Fitting a nanobody to the LigA subunit domain of a ring-cleavage dioxygenase

The target, the LigA subunit domain of a bacterial LigAB extradiol ring-cleavage dioxygenase, presents a mostly helical site where leucine, methionine and alanine lie among charged residues. A binder has to cover the nonpolar surface without stranding those charges away from water. Every structure and change in binding described here comes from computation, and none from measurement.

Target sequence: MSQYQLSRLLRDIARDAETARRCHTELPAVLENYNLDEAEKDAVKNWSIPALYDMGINPLLLLTSSMAMGTDIRAYSAALKEKRSS

Starting nanobody (VHH): QVQLVESGGGLVQAGGSLRLSCAASGRTSSINTMGWFRQAPGKEREIVGAISISDGFAYYADSVRGRVTISRDYAQNTVYLQMNSLKPEDTAVYYCAALVPVNYPGESYKVYRFYWGQGTQVTVSS

In silico complex, binder last:
């Protein structure tokens, strides 16, 4: 349910550099366009890759949106290391 | 701004090897990362692996770990995917992607966009 809205946000970030920029500079205003719960808002605010992973975000979408937001591939790999080993 | 052309796909028997190439052209000096993705029939596109252009760090998906190697040819702006011990499950269209920064002067954060190639078919027969 709210995962649909979270996925929509991440797709917008991955497809539109301006949305990604606005997530860095005016995130509350961006979030007004999405029906996210508080856990989802916190995960986006902190860009917590492990939290987004636990919420069931599509792996390709998680990777592409994270990299669009500025996460390099080394940081992405490190953030998910615990999840893949379990 | 960046164009990517994949090559090297084809038909190969299970257990065989194949080397894919991705040639980048255009404004290639700004590319941060290049990667390989694949999409099998009826499945979602997934990452195979990626390499950081600046330091050569390579990331590999668990499904291919130990069977693939990503490398680069600095002189030719080309990234390779060497695939060994191929399985029928590796049958897919393989896509190259490049991650390019979007410049926002004066800002401390980084924003990137992806460029995608058209894909090359890999078919692994049993």
């Amino acid at each position: 349910m709210s995962q649909y809205q979270l996925s929509r946000l991440l797709r917008d970030i991955a497809r539109d550099a301006e949305t990604a920029r606005r997530c860095h500079t005016e995130l509350p205003a961006v979030l007004e366009n999405y029906n996210l719960d508080e856990a989802e808002k916190d995960a986006v605010k902190n860009w917590s890759i492990p939290a987004l992973y636990d919420m069931g975000i599509n792996p390709l979408l998680l990777l592409t949106s994270s990299m669009a937001m500025g996460t390099d591939i080394r940081a992405y790999s490190a953030a998910l290391k615990e999840k893949r080993s379990s | 701004q960046v164009q990517l052309v994949e090559s090297g796909g084809g038909l190969v028997q299970a257990g065989g090897s194949l080397r894919l190439s991705c040639a980048a052209s255009g404004r290639t000096s700004s590319i941060n990362t290049m990667g390989w993705f694949r999409q099998a029939p009826g499945k979602e596109r997934e990452i195979v692996g990626a390499i950081s252009i600046s330091d050569g760090f390579a990331y590999y998906a668990d499904s291919v770990r130990g069977r693939v190697t990503i490398s680069r040819d600095y002189a030719q702006n080309t990234v390779y995917l060497q695939m060994n011990s191929l399985k029928p499950e590796d049958t897919a269209v393989y896509y190259c992607a490049a991650l390019v920064p979007v410049n926002y002067p004066g800002e401390s954060y980084k924003v990137y966009r992806f460029y995608w190639g058209q894909g090359t078919q890999v078919t692994v027969s049993s």

Numbering is sequential along each chain and follows no antibody scheme. Mutations are always in the binder, and each step is built on and compared with the best design so far.

Step 1 pairs A50W and Y59F in CDR2. A50 touches the target's I73, and Y59 lies against its I73, S77 and R84. Probably, the pair leaves the binder holding the target far less tightly. No reliable pose emerges. Tryptophan may crowd I73, or the tyrosine hydroxyl may be missed, but the two effects cannot be separated.

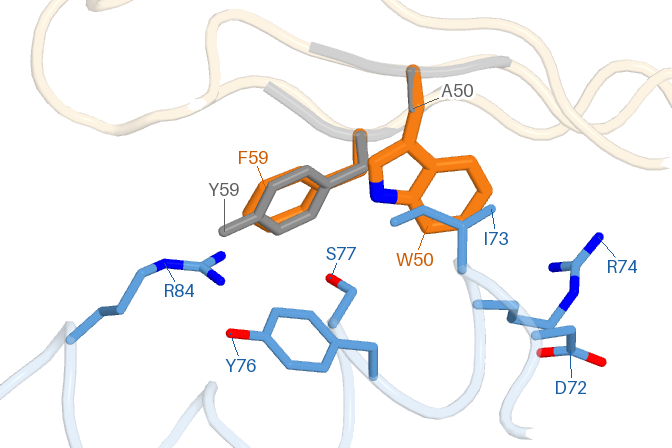
A50W and Y59F laid onto the earlier pose near target I73, S77 and R84, with old side chains gray, new ones orange and target residues blue. Each close-up shows one of several predicted models, with close polar atoms joined by dashes; a bond that most other predictions lack is treated as absent in the text.

Step 2 combines S52E in CDR2 with F114I in CDR3. S52 only grazes the target's I73, while F114 rests on its T64 and M67. Should the binder carry both, its affinity is expected to fall. E52 meets I73 but sits near the target's D72, another negative charge, and I114 keeps T64 while losing M67. Either repulsion or poorer packing could be responsible.

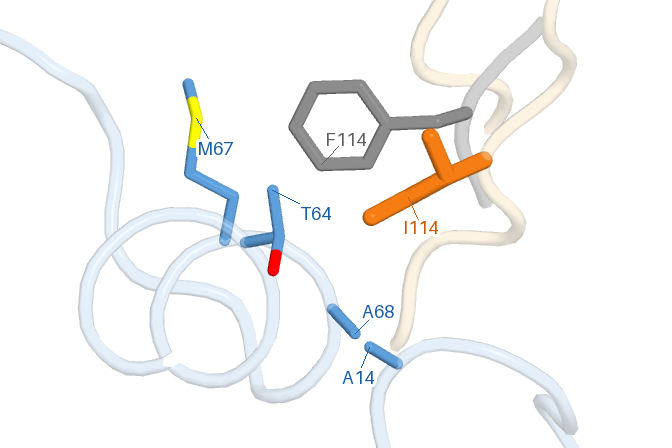
F114I beside target T64, M67 and A68.

Step 3 makes F114D alone, at the same ring over the target's T64 and M67. Predicted engagement of the target wanes sharply, and the variant cannot be placed with confidence. A carboxylate here would give up water with no positive partner in return, which suggests that this position needs a nonpolar side chain.

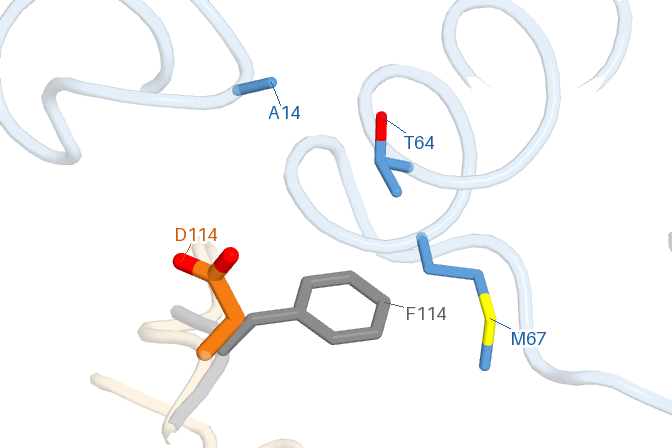
F114D laid onto the earlier pose near target T64 and M67.

Step 4 brings T33V in CDR1 and L99A in CDR3, where both original residues touch the target's M67. With these mutations, the modelled binder holds the target more firmly. Neither new residue makes a steady target contact. Framework I47 gains the target's P59 and L60, while A50 leaves I73, so the binder may be settling differently, though neither mutation can take sole credit. The pair is carried forward.

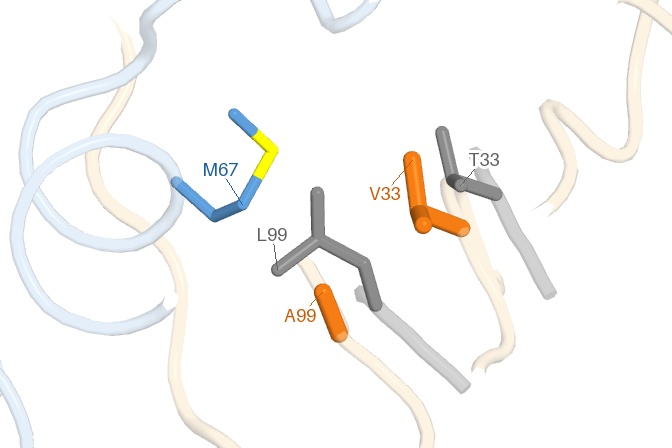
T33V and L99A around target M67.

Step 5 tries F57D and Y59V in CDR2. F57 covers the target's I73, R74 and S77, and Y59 now covers its I73, Y76 and S77. Probably, the pair makes binding much weaker. There is no dependable pose. Aspartate might seem suited to R74, but both replacements remove a broad ring from this helix, and that lost surface is a plausible cost.

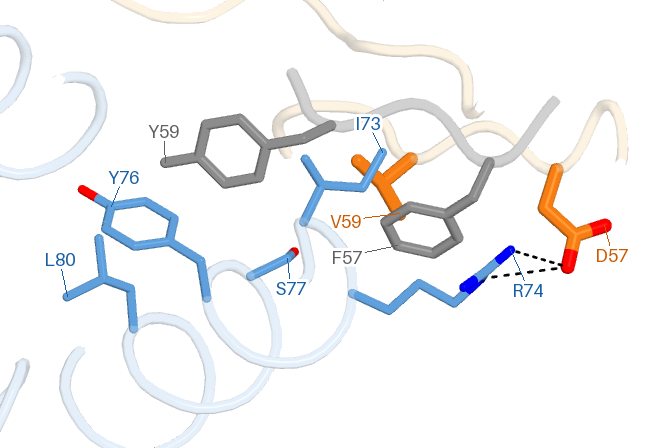
F57D and Y59V near target I73, R74, Y76 and S77.

Step 6 introduces V102W and Y112W in CDR3. V102 touches the target's A17, while Y112 contacts its M67 and G70 and forms a backbone-to-backbone hydrogen bond with A68. Should the binder carry both tryptophans, its predicted affinity will fall steeply. The pose becomes uncertain. One or both rings may be too large where the loop approaches the target so closely.

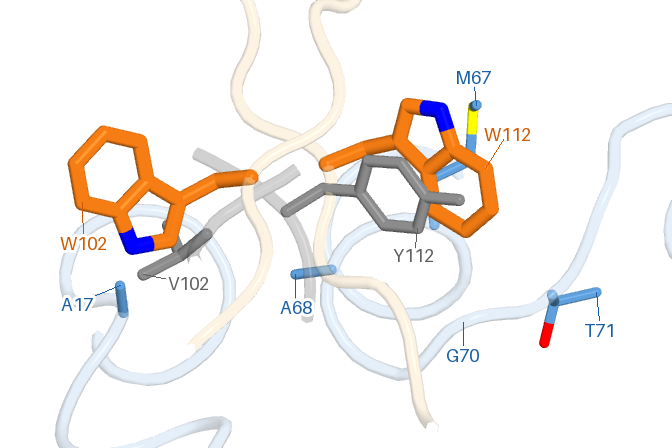
V102W and Y112W near target A17, M67, A68 and G70.

Step 7 makes Y104R in CDR3, where the tyrosine hydrogen-bonds to the target's E18 and leans on its R21. Computed engagement persists essentially unchanged. R104 forms a salt bridge with E18 but brings positive charge close to R21. The binder's E107 and V102 backbone gain polar contacts with R21, while packing on the target's A17 and A20 diminishes. Gains and losses appear to cancel, and Y104 stays.

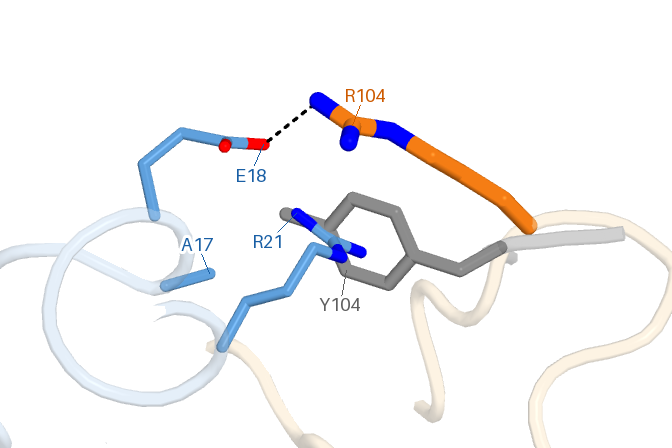
Y104R beside target A17, E18 and R21.

Step 8 tests D55Y in CDR2, where the aspartate forms a salt bridge with the target's R74. With D55Y, the binder is predicted to hold the target much less firmly, and no convincing pose is found. A neutral ring cannot replace that charge pairing, and its bulk may add to the penalty.

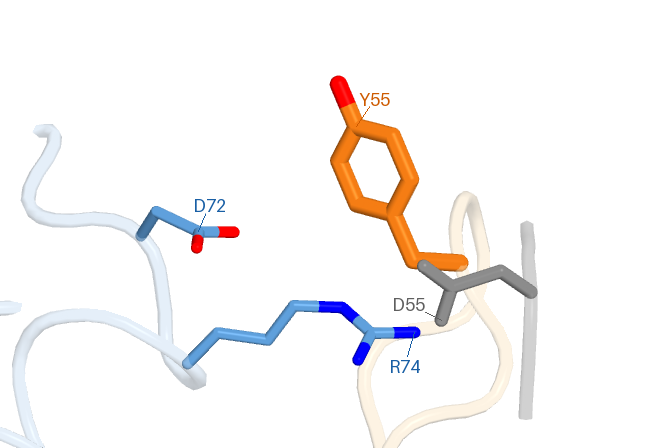
D55Y laid onto the earlier pose near target D72 and R74.

Step 9 joins F57E in CDR2 to Y109R in CDR3. F57 lies on the target's I73, R74 and S77, and Y109 on its R21, H24 and T25. Probably, this combination loosens binding greatly. The complex has no trustworthy arrangement. Both sites trade aromatic surface for charge, and R109 could also be repelled by R21, so the cause remains open.

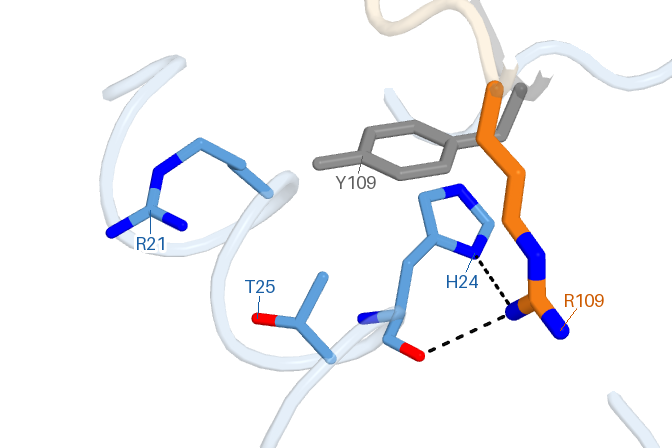
Y109R near target R21, H24 and T25.

Step 10 changes neighbours in CDR3, V111F and Y112V. V111 nestles against the target's A17, A20 and R21, while Y112 touches M67 and G70 and bonds to the A68 backbone. Should the binder carry this pair, its affinity is expected to drop sharply. F111 retains only A17, and V112 retains M67 without the backbone bond. The binder's Y109 also loses T25. Despite some new contacts elsewhere, the loop seems to have been pushed out of its seat.

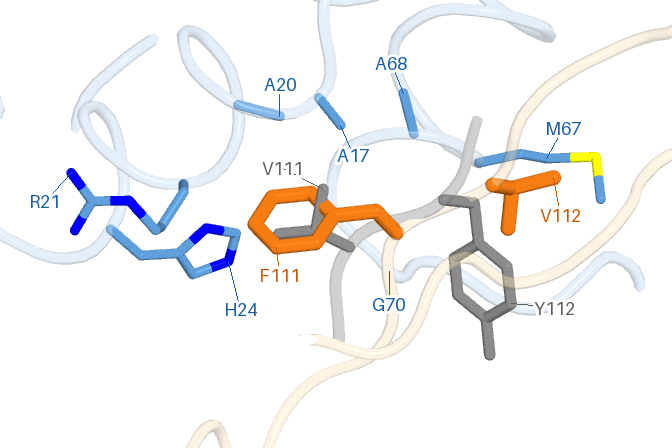
V111F and Y112V near target A17, A20, R21, M67 and A68.

Step 11 makes V111W alone, at the valine facing the target's A17, A20 and R21. Modelled engagement wanes greatly, leaving no credible pose. Together with the previous step, this suggests that the space against these alanines admits a compact side chain but not a ring.

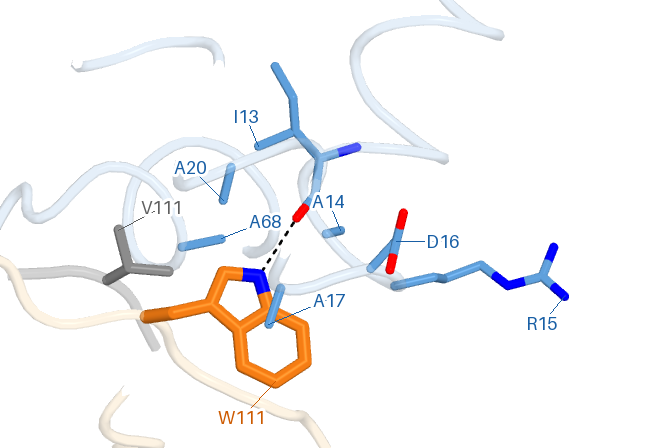
V111W near target A14, A17, A20 and A68.

Step 12 applies F57L and Y59D to the CDR2 rings that span the target's I73, R74, Y76 and S77. With both, the binder is predicted to hold the target far less firmly. Its placement is unresolved. Leucine preserves nonpolar character but not flatness, and aspartate puts charge beside I73 and Y76, so either could disturb the fit.

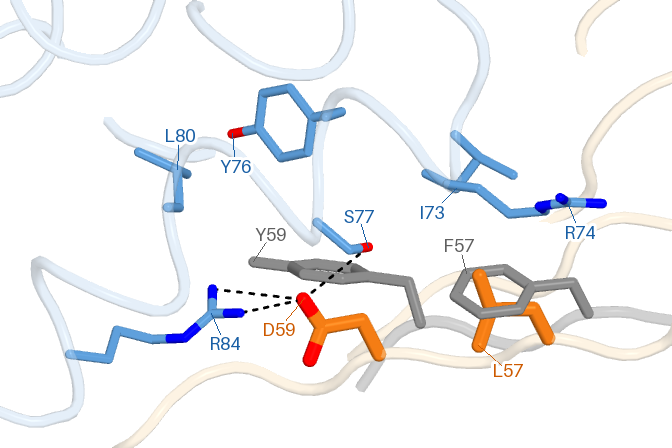
F57L and Y59D near target I73, R74, Y76 and S77.

Step 13 combines D55S and F57R in CDR2. D55 pairs with the target's R74, and F57 rests against that arginine, I73 and S77. Probably, these mutations leave the binder attached much less tightly. No pose can be relied on. Removing a negative charge and adding a positive one next to R74 could turn attraction into repulsion, on top of losing the ring.

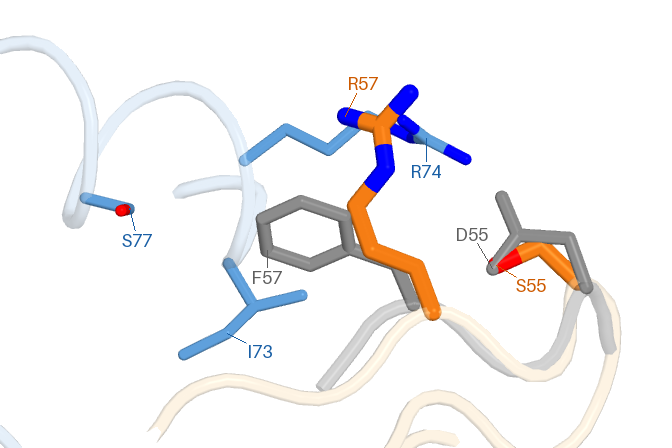
D55S and F57R laid onto the earlier pose near target I73, R74 and S77.

Step 14 makes Y112L in CDR3, where the tyrosine touches the target's M67 and G70 and bonds through its backbone to A68. Should the binder carry Y112L, its predicted affinity will rise. L112 keeps M67 and the backbone bond but gives up G70, and the binder's V102 leaves A17. The contacts alone do not explain the gain. Leucine may fit more easily than a ring while preserving the bond that the valine-containing variant lost. Y112L is carried forward.

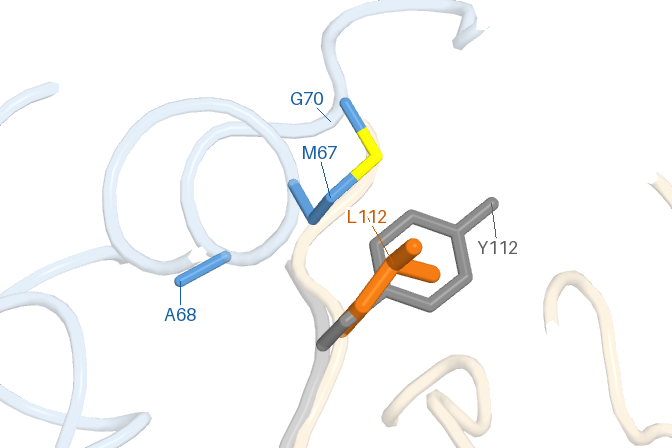
Y112L beside target M67, A68 and G70.

Step 15 tries F114L in CDR3, replacing the ring on the target's T64 and M67. Computed engagement holds about steady. L114 keeps T64 and exchanges M67 for A68, while the binder's V33 picks up M67. Leucine appears to supply enough nonpolar surface where aspartate could not, but with no clear advantage, F114 stays.

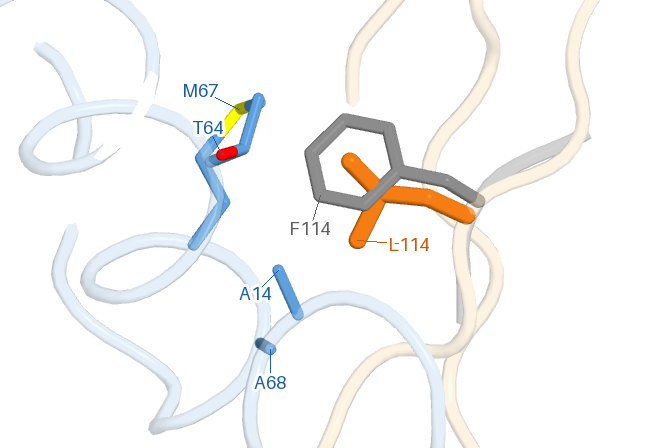
F114L near target T64, M67 and A68.

Step 16 combines Y104R and F114L in CDR3. Y104 now touches only the target's R21, and F114 its T64 and M67. With both mutations, the modelled binder holds the target more firmly. R104 bridges to E18 while still lying against R21, and L114 contacts T64 and A68. The backbones of the binder's V102 and K110 gain hydrogen bonds to R21 and H24, and V33 reaches M67 as L112 leaves it. Since F114L alone changes little, R104 seems to help in this setting, perhaps by anchoring a reshaped loop. Both are kept.

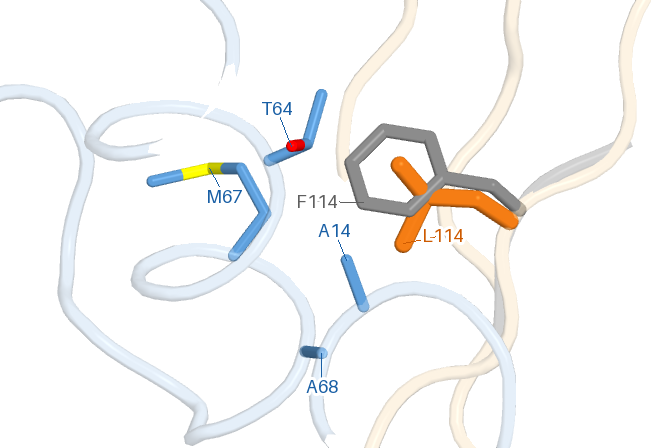
F114L among target A14, T64, M67 and A68.

The best design overall carries T33V, L99A, Y104R, Y112L and F114L. It has a confidently modelled interface and is predicted to bind far better than the starting nanobody.

Final sequence: QVQLVESGGGLVQAGGSLRLSCAASGRTSSINVMGWFRQAPGKEREIVGAISISDGFAYYADSVRGRVTISRDYAQNTVYLQMNSLKPEDTAVYYCAAAVPVNRPGESYKVLRLYWGQGTQVTVSS

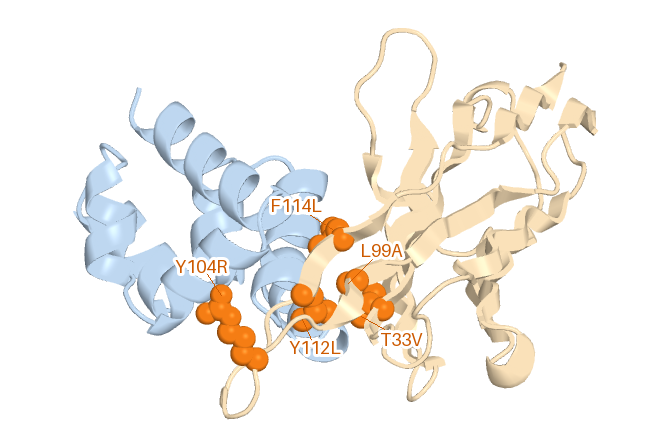
The final complex, with the target pale blue, the binder pale orange and side chains that differ from the start as orange spheres.

Against the target's helix from I73 to S77, the predictions favor an acidic residue at binder position 55 to pair with R74, and keeping the rings of F57 and Y59, although those rings are only ever changed alongside another residue. Framework F37, R45 and I47 cover the patch around the target's L60 and L63, and D62 pairs with its R84, all untested by mutation.

Around the target's T64, M67 and A68, the predictions favor modest nonpolar side chains: V33 together with A99, leucine at 112 with its backbone bond intact, and leucine or phenylalanine at 114. Along the target's A17 to T25, they favor a compact V111, a retained Y109 and, in the company of L112 and L114, an arginine at 104 to reach E18. They weigh against bulky rings at 111, a carboxylate at 114 and loss of the acid at 55, and, less certainly, against placing like charges beside the target's D72 or R74.